Biochemist: The target is a bacterial HTH LytTR-type domain-containing protein.

Target sequence: MARLLAPASTAPAAPPLRWIRASSGELTHQVPVDQVLYFQADDKYTVVRTAQAEHLIRTPILELAAQLDPQQFQQVHRSTLVNLAALAGTRRDEASRLWLRLHGVAQELPVSRAYVHLFRAM

Starting minibinder sequence: HYSEEMKFYIEQMLSILERQPFSKEEREEYERLLEKFKNAEPEDQDEFFMQGVAVLRANYQRQAQQ

In silico complex, binder last:
Amino acid sequence: MARLLAPASTAPAAPPLRWIRASSGELTHQVPVDQVLYFQADDKYTVVRTAQAEHLIRTPILELAAQLDPQQFQQVHRSTLVNLAALAGTRRDEASRLWLRLHGVAQELPVSRAYVHLFRAM
Amino acid sequence: HYSEEMKFYIEQMLSILERQPFSKEEREEYERLLEKFKNAEPEDQDEFFMQGVAVLRANYQRQAQQ
Repeated sequence: MARLLAPASTAPAAPPLRWIRASSGELTHQVPVDQVLYFQADDKYTVVRTAQAEHLIRTPILELAAQLDPQQFQQVHRSTLVNLAALAGTRRDEASRLWLRLHGVAQELPVSRAYVHLFRAM
Repeated sequence: HYSEEMKFYIEQMLSILERQPFSKEEREEYERLLEKFKNAEPEDQDEFFMQGVAVLRANYQRQAQQ
């Protein structure tokens, strides 16, 4: 009989998700999370953006946020998780909206008002 | 009554509630947060969403130790 271990209040955290499996027809891509620049909800799917491609998965942003390392991936919009290692800079537009610039992609990501405080100047 | 964007996130949160093996305490807190999210002013909605992420993270951590 397997021993059932009850979690202690200070039990070690589960290891973060390290791979994303994305299917496209008959192909399955195993994408290391380190290569992901951002995740973004789009219709019924979550877009997984790497420098080379976009992949589609069905896992909601909320579940990804709960399984990824919060020191590596930061939620910046209820639809968007960004890899902090990919962050190249920030920009404010004429309406004072905050935009994230990432290494390797031209697309800028909007930061919702609830998350702007995370990017205050040092 | 709800915008299409809000319907999307409410449906997503409800789907998680149905699929995840929350403990009694986790389920009660997640349900409380879902109700607060549904009824929150726009400026408060993301706070309750973020707190929901924390409950779900606790659920995954508990599962990993079983």

Structural biologist: All the structures and outcomes here are computed predictions, not measurements.

Biochemist: Is predicted binding worse or better with the binder's methionine 6 to glutamine, tyrosine 60 to asparagine and glutamine 65 to leucine?

Structural biologist: Worse in the prediction, so the starting design remains our reference. Tyr60, on the binder's third helix, hydrogen-bonds to the target's Glu63 and lies against Ala66 and Gln67. The shorter asparagine only grazes Ala66. That may explain the loss, though the other mutations, at positions with little contact, could contribute.

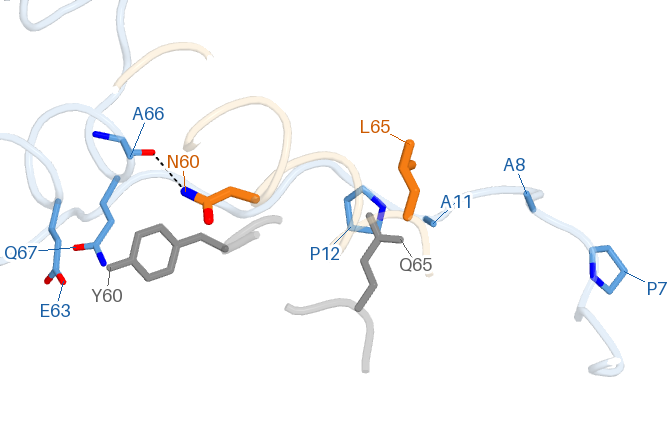
Tyrosine 60 to asparagine and glutamine 65 to leucine near target Pro12, Glu63, Ala66 and Gln67, with old side chains gray, new ones orange and target residues blue. The close-ups each come from a single predicted structure, whose polar contacts are dashed; the text follows the consensus of the predictions, so the two can differ.

Biochemist: What do you predict for tyrosine 9 to aspartate, tyrosine 30 to histidine and aspartate 46 to threonine?

Structural biologist: Probably much weaker engagement, with no reliable bound arrangement. In the reference, Asp46 forms a salt bridge with the target's Arg78 and a hydrogen bond with Ser112, while Tyr9 rests against that same arginine. Threonine lacks the charge and aspartate lacks the ring, so either could matter.

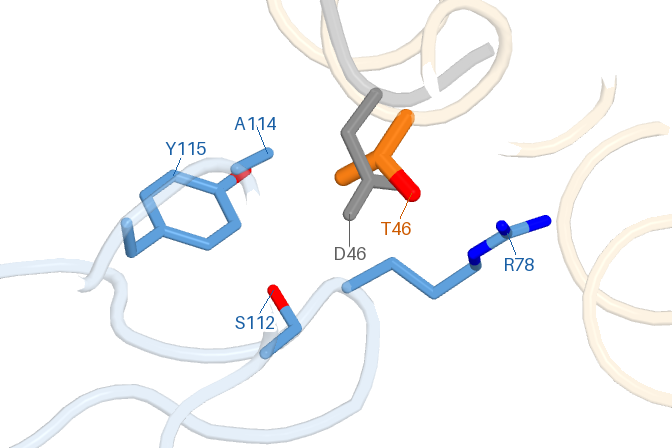
Aspartate 46 to threonine, overlaid on the reference pose, near target Arg78, Ser112, Ala114 and Tyr115.

Biochemist: Do phenylalanine 37 to leucine, glutamine 45 to tyrosine and aspartate 46 to glutamate leave modelled affinity intact?

Structural biologist: No, predicted affinity drops sharply, and the binder's placement becomes uncertain. All three positions sit near the target's Arg78, to which Gln45 hydrogen-bonds. Glutamate keeps the charge but reaches farther, perhaps too far, though the accompanying mutations prevent a firm conclusion.

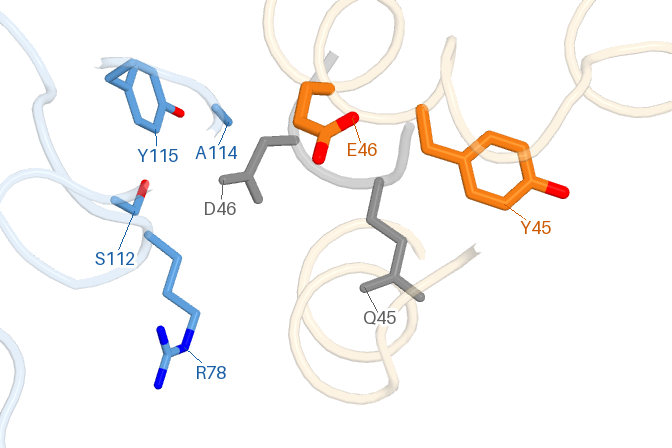
Aspartate 46 to glutamate and glutamine 45 to tyrosine near target Arg78 and Ser112.

Biochemist: With aspartate 46 to tyrosine alone, would predicted binding be weaker than the reference's, or stronger?

Structural biologist: Much weaker, most likely; no trustworthy complex emerges. This isolates position 46. A bulky neutral ring replaces a compact carboxylate fitted among the target's Arg78, Ser112, Ala114 and Tyr115, which suggests that charge, size or both matter here.

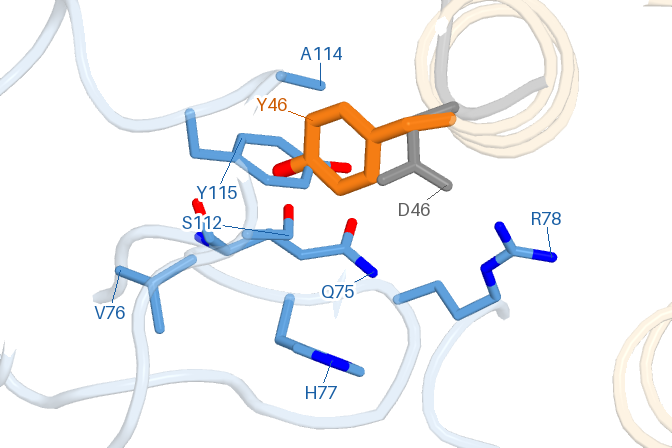
Aspartate 46 to tyrosine, overlaid on the reference pose, near target Arg78, Ser112, Ala114 and Tyr115.

Biochemist: Is computed binding worse or better with glutamine 12 to histidine, arginine 19 to glycine and glutamine 20 to methionine?

Structural biologist: Far worse in the prediction, which settles on no dependable pose. On the binder's first helix, Gln12 rests on the target's Pro60 and Arg19 pairs with Glu63. Glycine cannot make that salt bridge and may also loosen the helix.

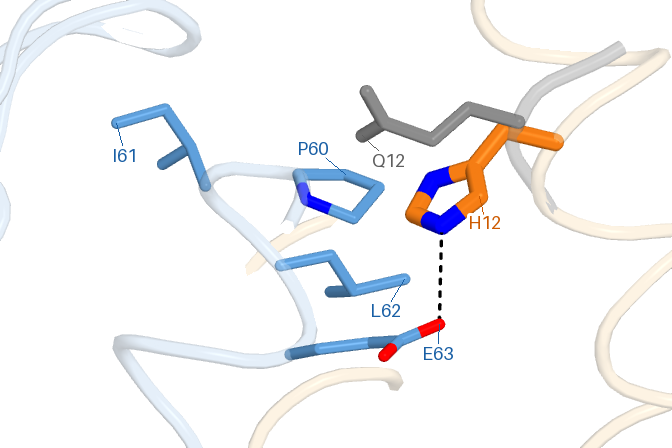
Glutamine 12 to histidine near target Pro60, Ile61, Leu62 and Glu63.

Biochemist: Predict the consequence of phenylalanine 49 to glutamate.

Structural biologist: Probably far weaker engagement, without a credible docked structure. Phe49, on the binder's third helix, packs against the target's Leu62, Gln75 and Arg78. An acid might seem to suit the arginine, but it removes the ring and presumably puts a charge against the greasy leucine.

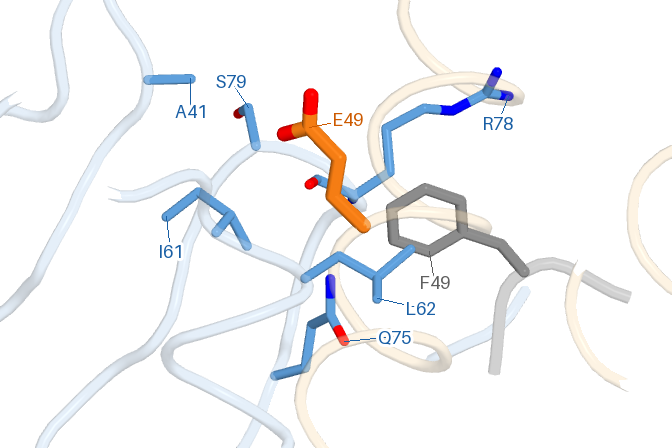
Phenylalanine 49 to glutamate, overlaid on the reference pose, near target Leu62, Gln75 and Arg78.

Biochemist: Is affinity expected to hold with tyrosine 9 to histidine, tyrosine 60 to lysine and glutamine 65 to alanine?

Structural biologist: No, computed affinity falls steeply, and the pose is unresolved. Gln65 has no lasting contact in the reference, so I suspect the tyrosines. Tyr9 lies on the target's Arg78 and hydrogen-bonds to the Ser79 backbone, while Tyr60 covers Ala66 and Gln67. Both replacements offer less flat surface.

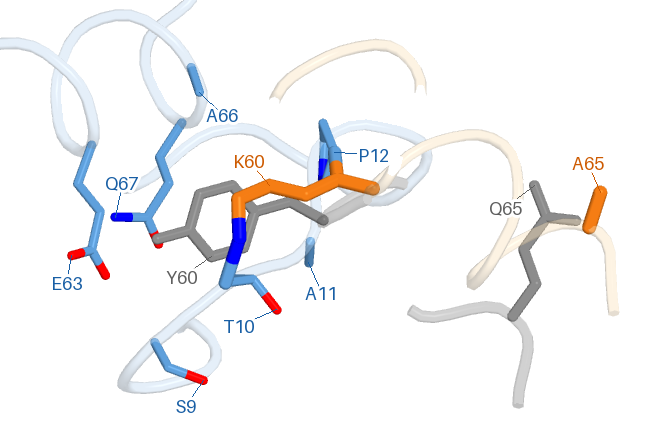
Tyrosine 60 to lysine and glutamine 65 to alanine near target Pro12, Glu63, Ala66 and Gln67.

Biochemist: Is the predicted interaction weaker or stronger with glutamate 5 to tyrosine, phenylalanine 8 to histidine and glutamine 12 to phenylalanine?

Structural biologist: Much weaker, most likely, with no convincing placement. These line the binder's first helix, where Glu5 brushes the target's Arg78, Phe8 meets Ala41 and Gln12 meets Pro60. The added rings may crowd this face, but the contacts single out no cause.

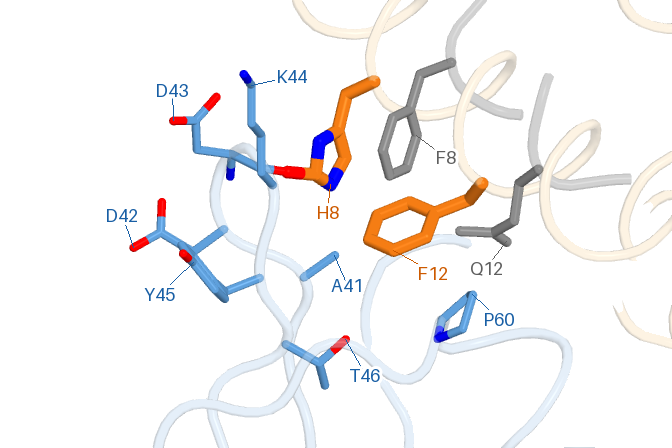
Glutamine 12 to phenylalanine and phenylalanine 8 to histidine near target Ala41, Asp43 and Pro60.

Biochemist: Is modelled binding worse or better with leucine 56 to glutamate?

Structural biologist: Predicted to be far worse, with no clear binding mode. The binder's Leu56 sits against the target helix bearing Leu62, Glu63 and Ala66. Glutamate probably sacrifices hydrophobic packing while bringing a negative charge next to Glu63.

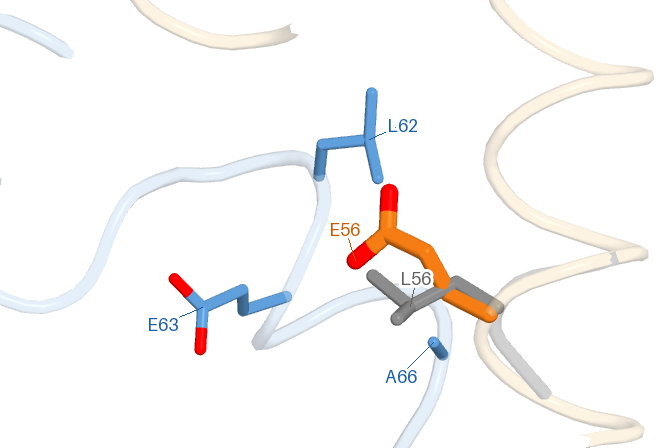
Leucine 56 to glutamate, overlaid on the reference pose, near target Leu62, Glu63 and Ala66.

Biochemist: What should follow from phenylalanine 8 to leucine, isoleucine 16 to serine and arginine 19 to leucine?

Structural biologist: Probably weaker engagement. Ser16 gains a hydrogen bond to the target's Glu63, but gives up isoleucine's packing on Leu62 and Glu63. The binder also loses the Arg19 salt bridge and position 8's contact with Ala41. The new bond apparently cannot cover those losses.

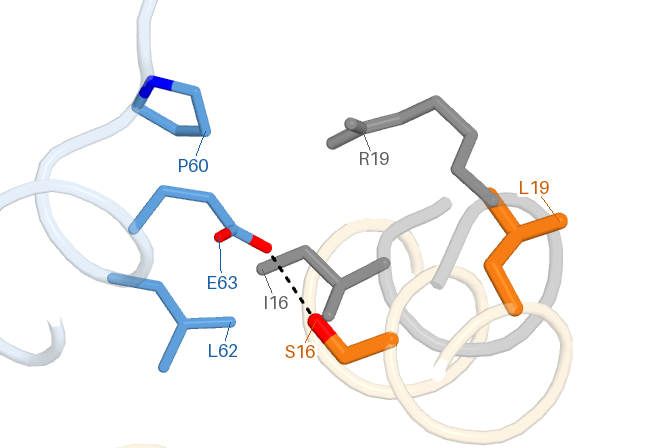
Isoleucine 16 to serine and arginine 19 to leucine near target Pro60, Leu62 and Glu63.

Biochemist: Do arginine 19 to tyrosine, phenylalanine 37 to tyrosine and arginine 57 to lysine preserve predicted affinity?

Structural biologist: No, modelled affinity drops a long way, although Tyr37 gains packing and a hydrogen bond with the target's Arg78. Tyr19 loses the bridge to Glu63, and Lys57 still meets Ala66 but loses the hydrogen bond to the Ala65 backbone. At position 57, charge alone may not replace arginine's reach and branched donor group.

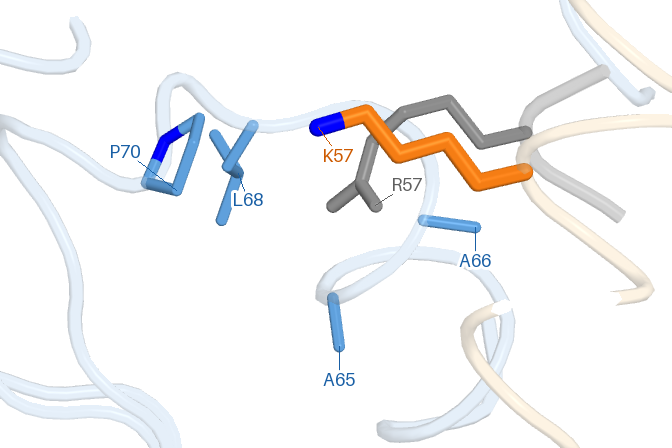
Arginine 57 to lysine near target Ala65, Ala66, Leu68 and Pro70.

Biochemist: Would glutamate 5 to valine, tyrosine 9 to histidine and arginine 62 to lysine make predicted binding weaker or stronger?

Structural biologist: Far weaker, most likely, and the docking is unreliable. The binder's Arg62 makes no regular contact, and Glu5 only skims the target's Arg78. That makes the loss of Tyr9's broad ring against Arg78 the leading suspect, though it isn't isolated.

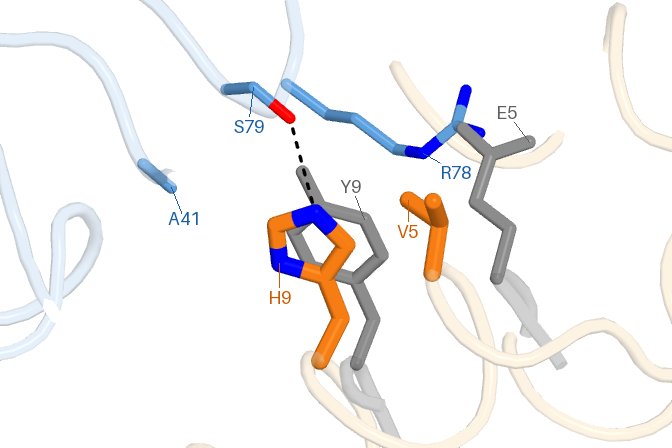
Tyrosine 9 to histidine and glutamate 5 to valine near target Ala41, Arg78 and Ser79.

Biochemist: Worse or better with aspartate 46 to glutamine, valine 53 to isoleucine and tyrosine 60 to glutamine?

Structural biologist: Far worse by prediction, with no well-defined complex. Glutamine cannot keep Asp46's salt bridge to the target's Arg78. Isoleucine adds bulk where Val53 nestles against Leu62, Ala65 and Ala66, and the Tyr60 ring goes too. Any of these could contribute.

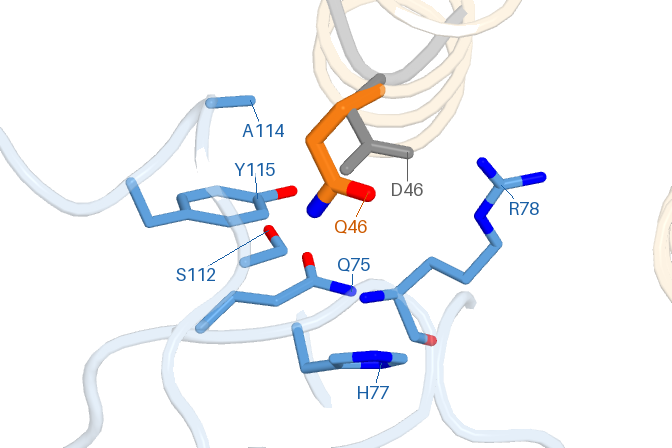
Aspartate 46 to glutamine, overlaid on the reference pose, near target Arg78, Ser112 and Tyr115.

Biochemist: Predict the consequence of phenylalanine 49 to tyrosine.

Structural biologist: Probably much stronger engagement, and this becomes the reference. The ring stays against the target's Leu62 and Arg78, which glutamate presumably could not manage. Yet its packing on Gln75 disappears, as does that of the binder's Leu56 on Ala66. The hydroxyl may suit the polar surroundings, but the contact changes don't explain the gain.

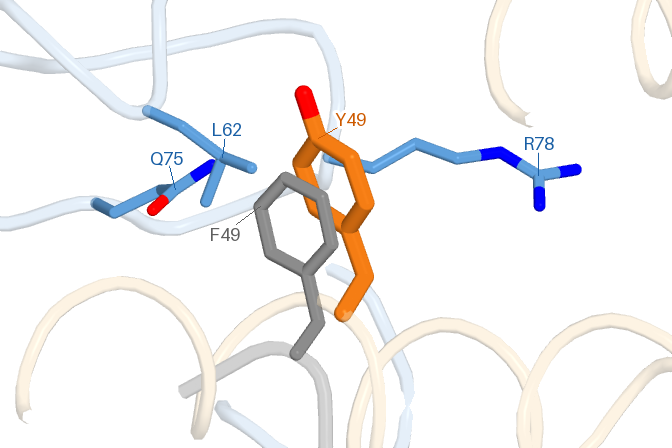
Phenylalanine 49 to tyrosine near target Leu62, Gln75 and Arg78.

Biochemist: Is computed affinity intact after tyrosine 9 to histidine, tyrosine 49 to phenylalanine and tyrosine 60 to leucine?

Structural biologist: No, expected affinity falls heavily. His9 still meets the target's Arg78 and hydrogen-bonds to Ser79, and Phe49 regains Gln75. Leu60 keeps Ala66 and Gln67 but loses the hydrogen bond to Glu63. Undoing the previous gain may contribute, though the contacts hardly account for so large a drop.

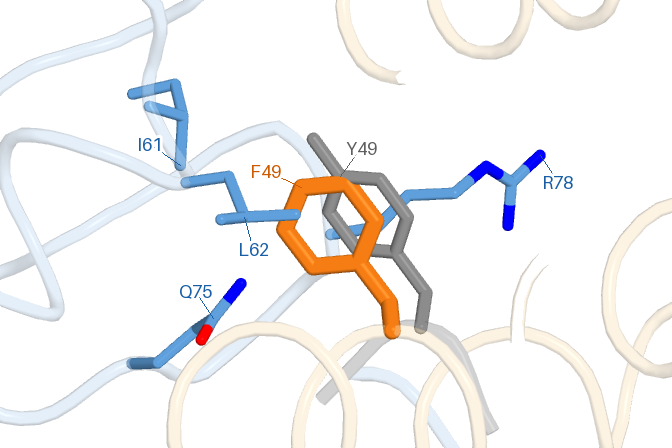
Tyrosine 49 to phenylalanine near target Ile61, Leu62, Gln75 and Arg78.

Biochemist: Would predicted binding be weaker or stronger with phenylalanine 37 to aspartate, valine 53 to isoleucine and glutamine 65 to leucine?

Structural biologist: Weaker, most likely. Asp37, on the second helix, gains a salt bridge to the target's Arg78, but the binder shifts, and its Glu5 and Asp46 lose theirs. Ile53 loses the target's Leu62, and Leu65 lacks the hydrogen bond Gln65 makes to the Pro12 backbone in this reference. The new acid may simply displace existing partners.

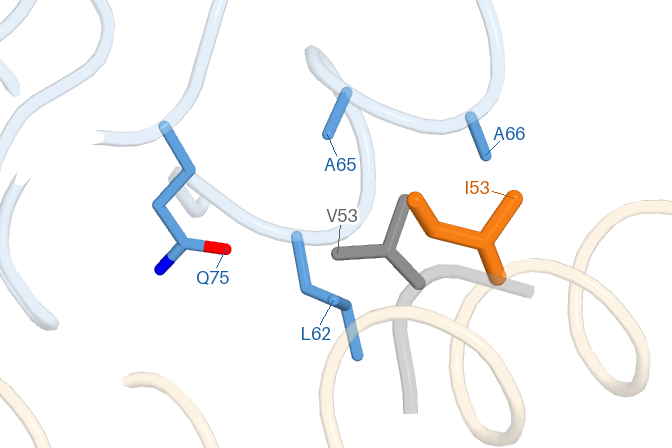
Valine 53 to isoleucine near target Leu62, Ala65, Ala66 and Gln75.

Biochemist: Is expected binding worse or better with glutamate 4 to lysine, glycine 52 to leucine and glutamine 61 to asparagine?

Structural biologist: Better, as modelled, and all three carry forward. Asn61 keeps the contact with the target's Ala13, adds Pro12 and hydrogen-bonds to the Ala14 backbone. The binder's Tyr49 also gains a bond to the Arg78 backbone, while Glu5 loses its salt bridge. Lys4 and Leu52 make no persistent contact, though replacing glycine could steady the third helix. The credit can't be divided.

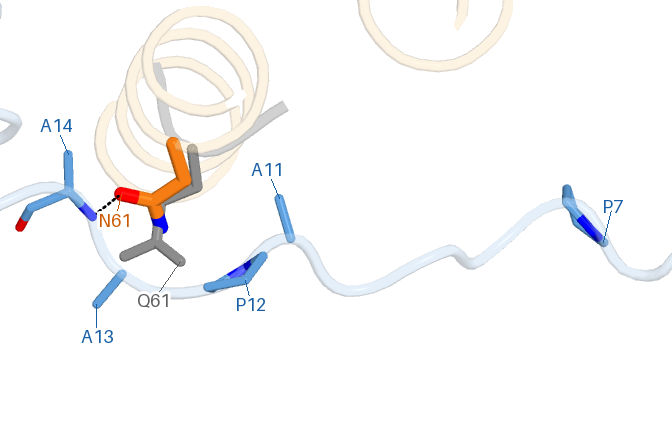
Glutamine 61 to asparagine near target Pro12, Ala13 and Ala14.

Biochemist: What do you expect from phenylalanine 8 to serine, proline 42 to aspartate and tyrosine 49 to phenylalanine?

Structural biologist: Probably stronger engagement, making this the reference. Ser8 hydrogen-bonds to the backbone of the target's Asp43, which Phe8 only brushed, and Lys4 now forms a salt bridge with that aspartate. Asp42, previously an uninvolved proline, pairs with the target's Arg78. Phe49 gives up tyrosine's hydrogen bonds to Gln75 and Arg78 but packs against Ile61, Leu62, Gln75 and Arg78. The hydroxyl thus seems dispensable in this combination.

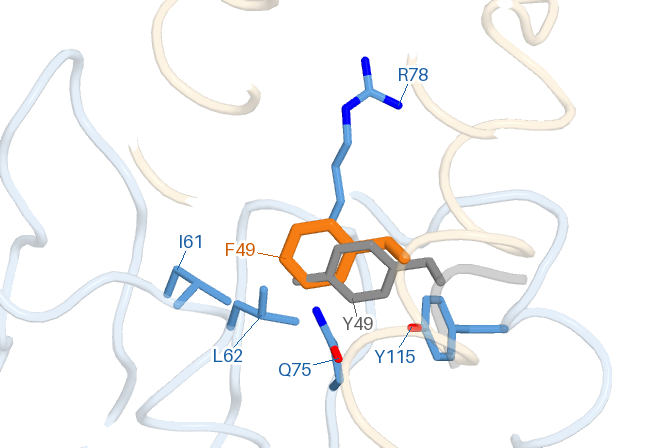
Tyrosine 49 to phenylalanine near target Ile61, Leu62, Gln75 and Arg78.

Biochemist: Does glutamate 25 to alanine leave modelled affinity intact?

Structural biologist: Yes, predicted affinity is about the same, and the reference stands. Neither side chain at this second-helix position keeps contact with the target, which probably explains the indifference.

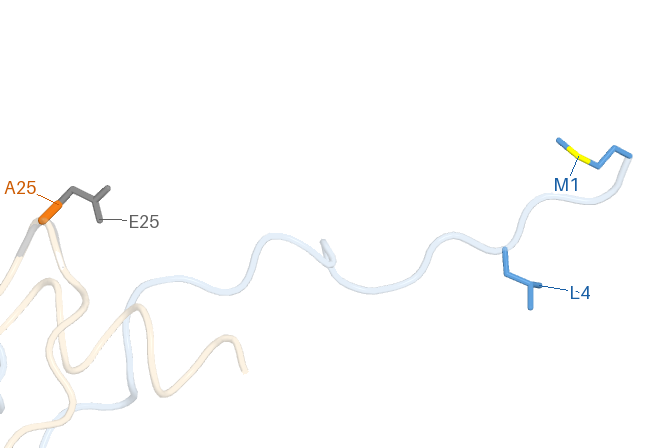
Glutamate 25 to alanine with target Met1 and Leu4.

Biochemist: Which design is best overall?

Structural biologist: The one from step 18, predicted to bind far better than the start, with a confidently modelled interface. It carries glutamate 4 to lysine, phenylalanine 8 to serine, proline 42 to aspartate, glycine 52 to leucine and glutamine 61 to asparagine.

Its sequence: HYSKEMKSYIEQMLSILERQPFSKEEREEYERLLEKFKNAEDEDQDEFFMQLVAVLRANYNRQAQQ

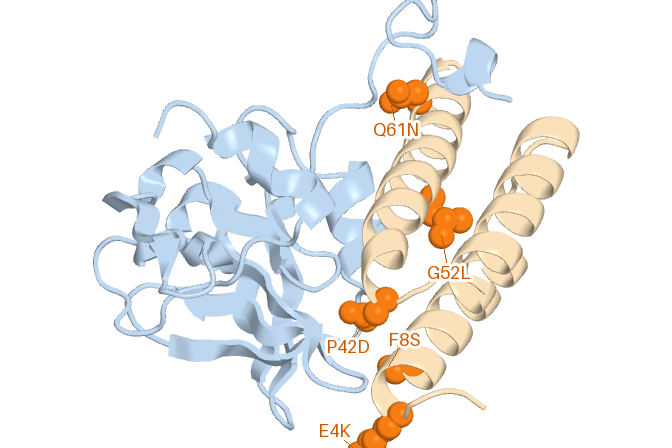
The final complex, with the target pale blue, the binder pale orange and side chains that differ from the start as orange spheres.

Biochemist: What does this target want from a binder?

Structural biologist: The predictions favor surrounding the target's Arg78 with the binder's Asp46, Asp42, Gln45 and Tyr9, plus an aromatic ring, phenylalanine or tyrosine, at 49. The target's Leu62 and Ala66 suit a hydrophobic face built from Ile16, Phe49, Leu52, Val53, Leu56 and Tyr60.

Around that core, they favor Arg19 opposite the target's Glu63, Arg57 reaching the backbone around Ala65, Asn61 beside the Pro12 to Ala14 loop, and Lys4 and Ser8 facing Asp43, though these preferences come from combined mutations.

The clearest things to avoid are acids at binder positions 49 and 56 and a bulky neutral ring at 46. Every variant replacing Asp46, Tyr9, Arg19 or Tyr60 is predicted to bind worse, and a new polar contact may not pay if established ones are lost.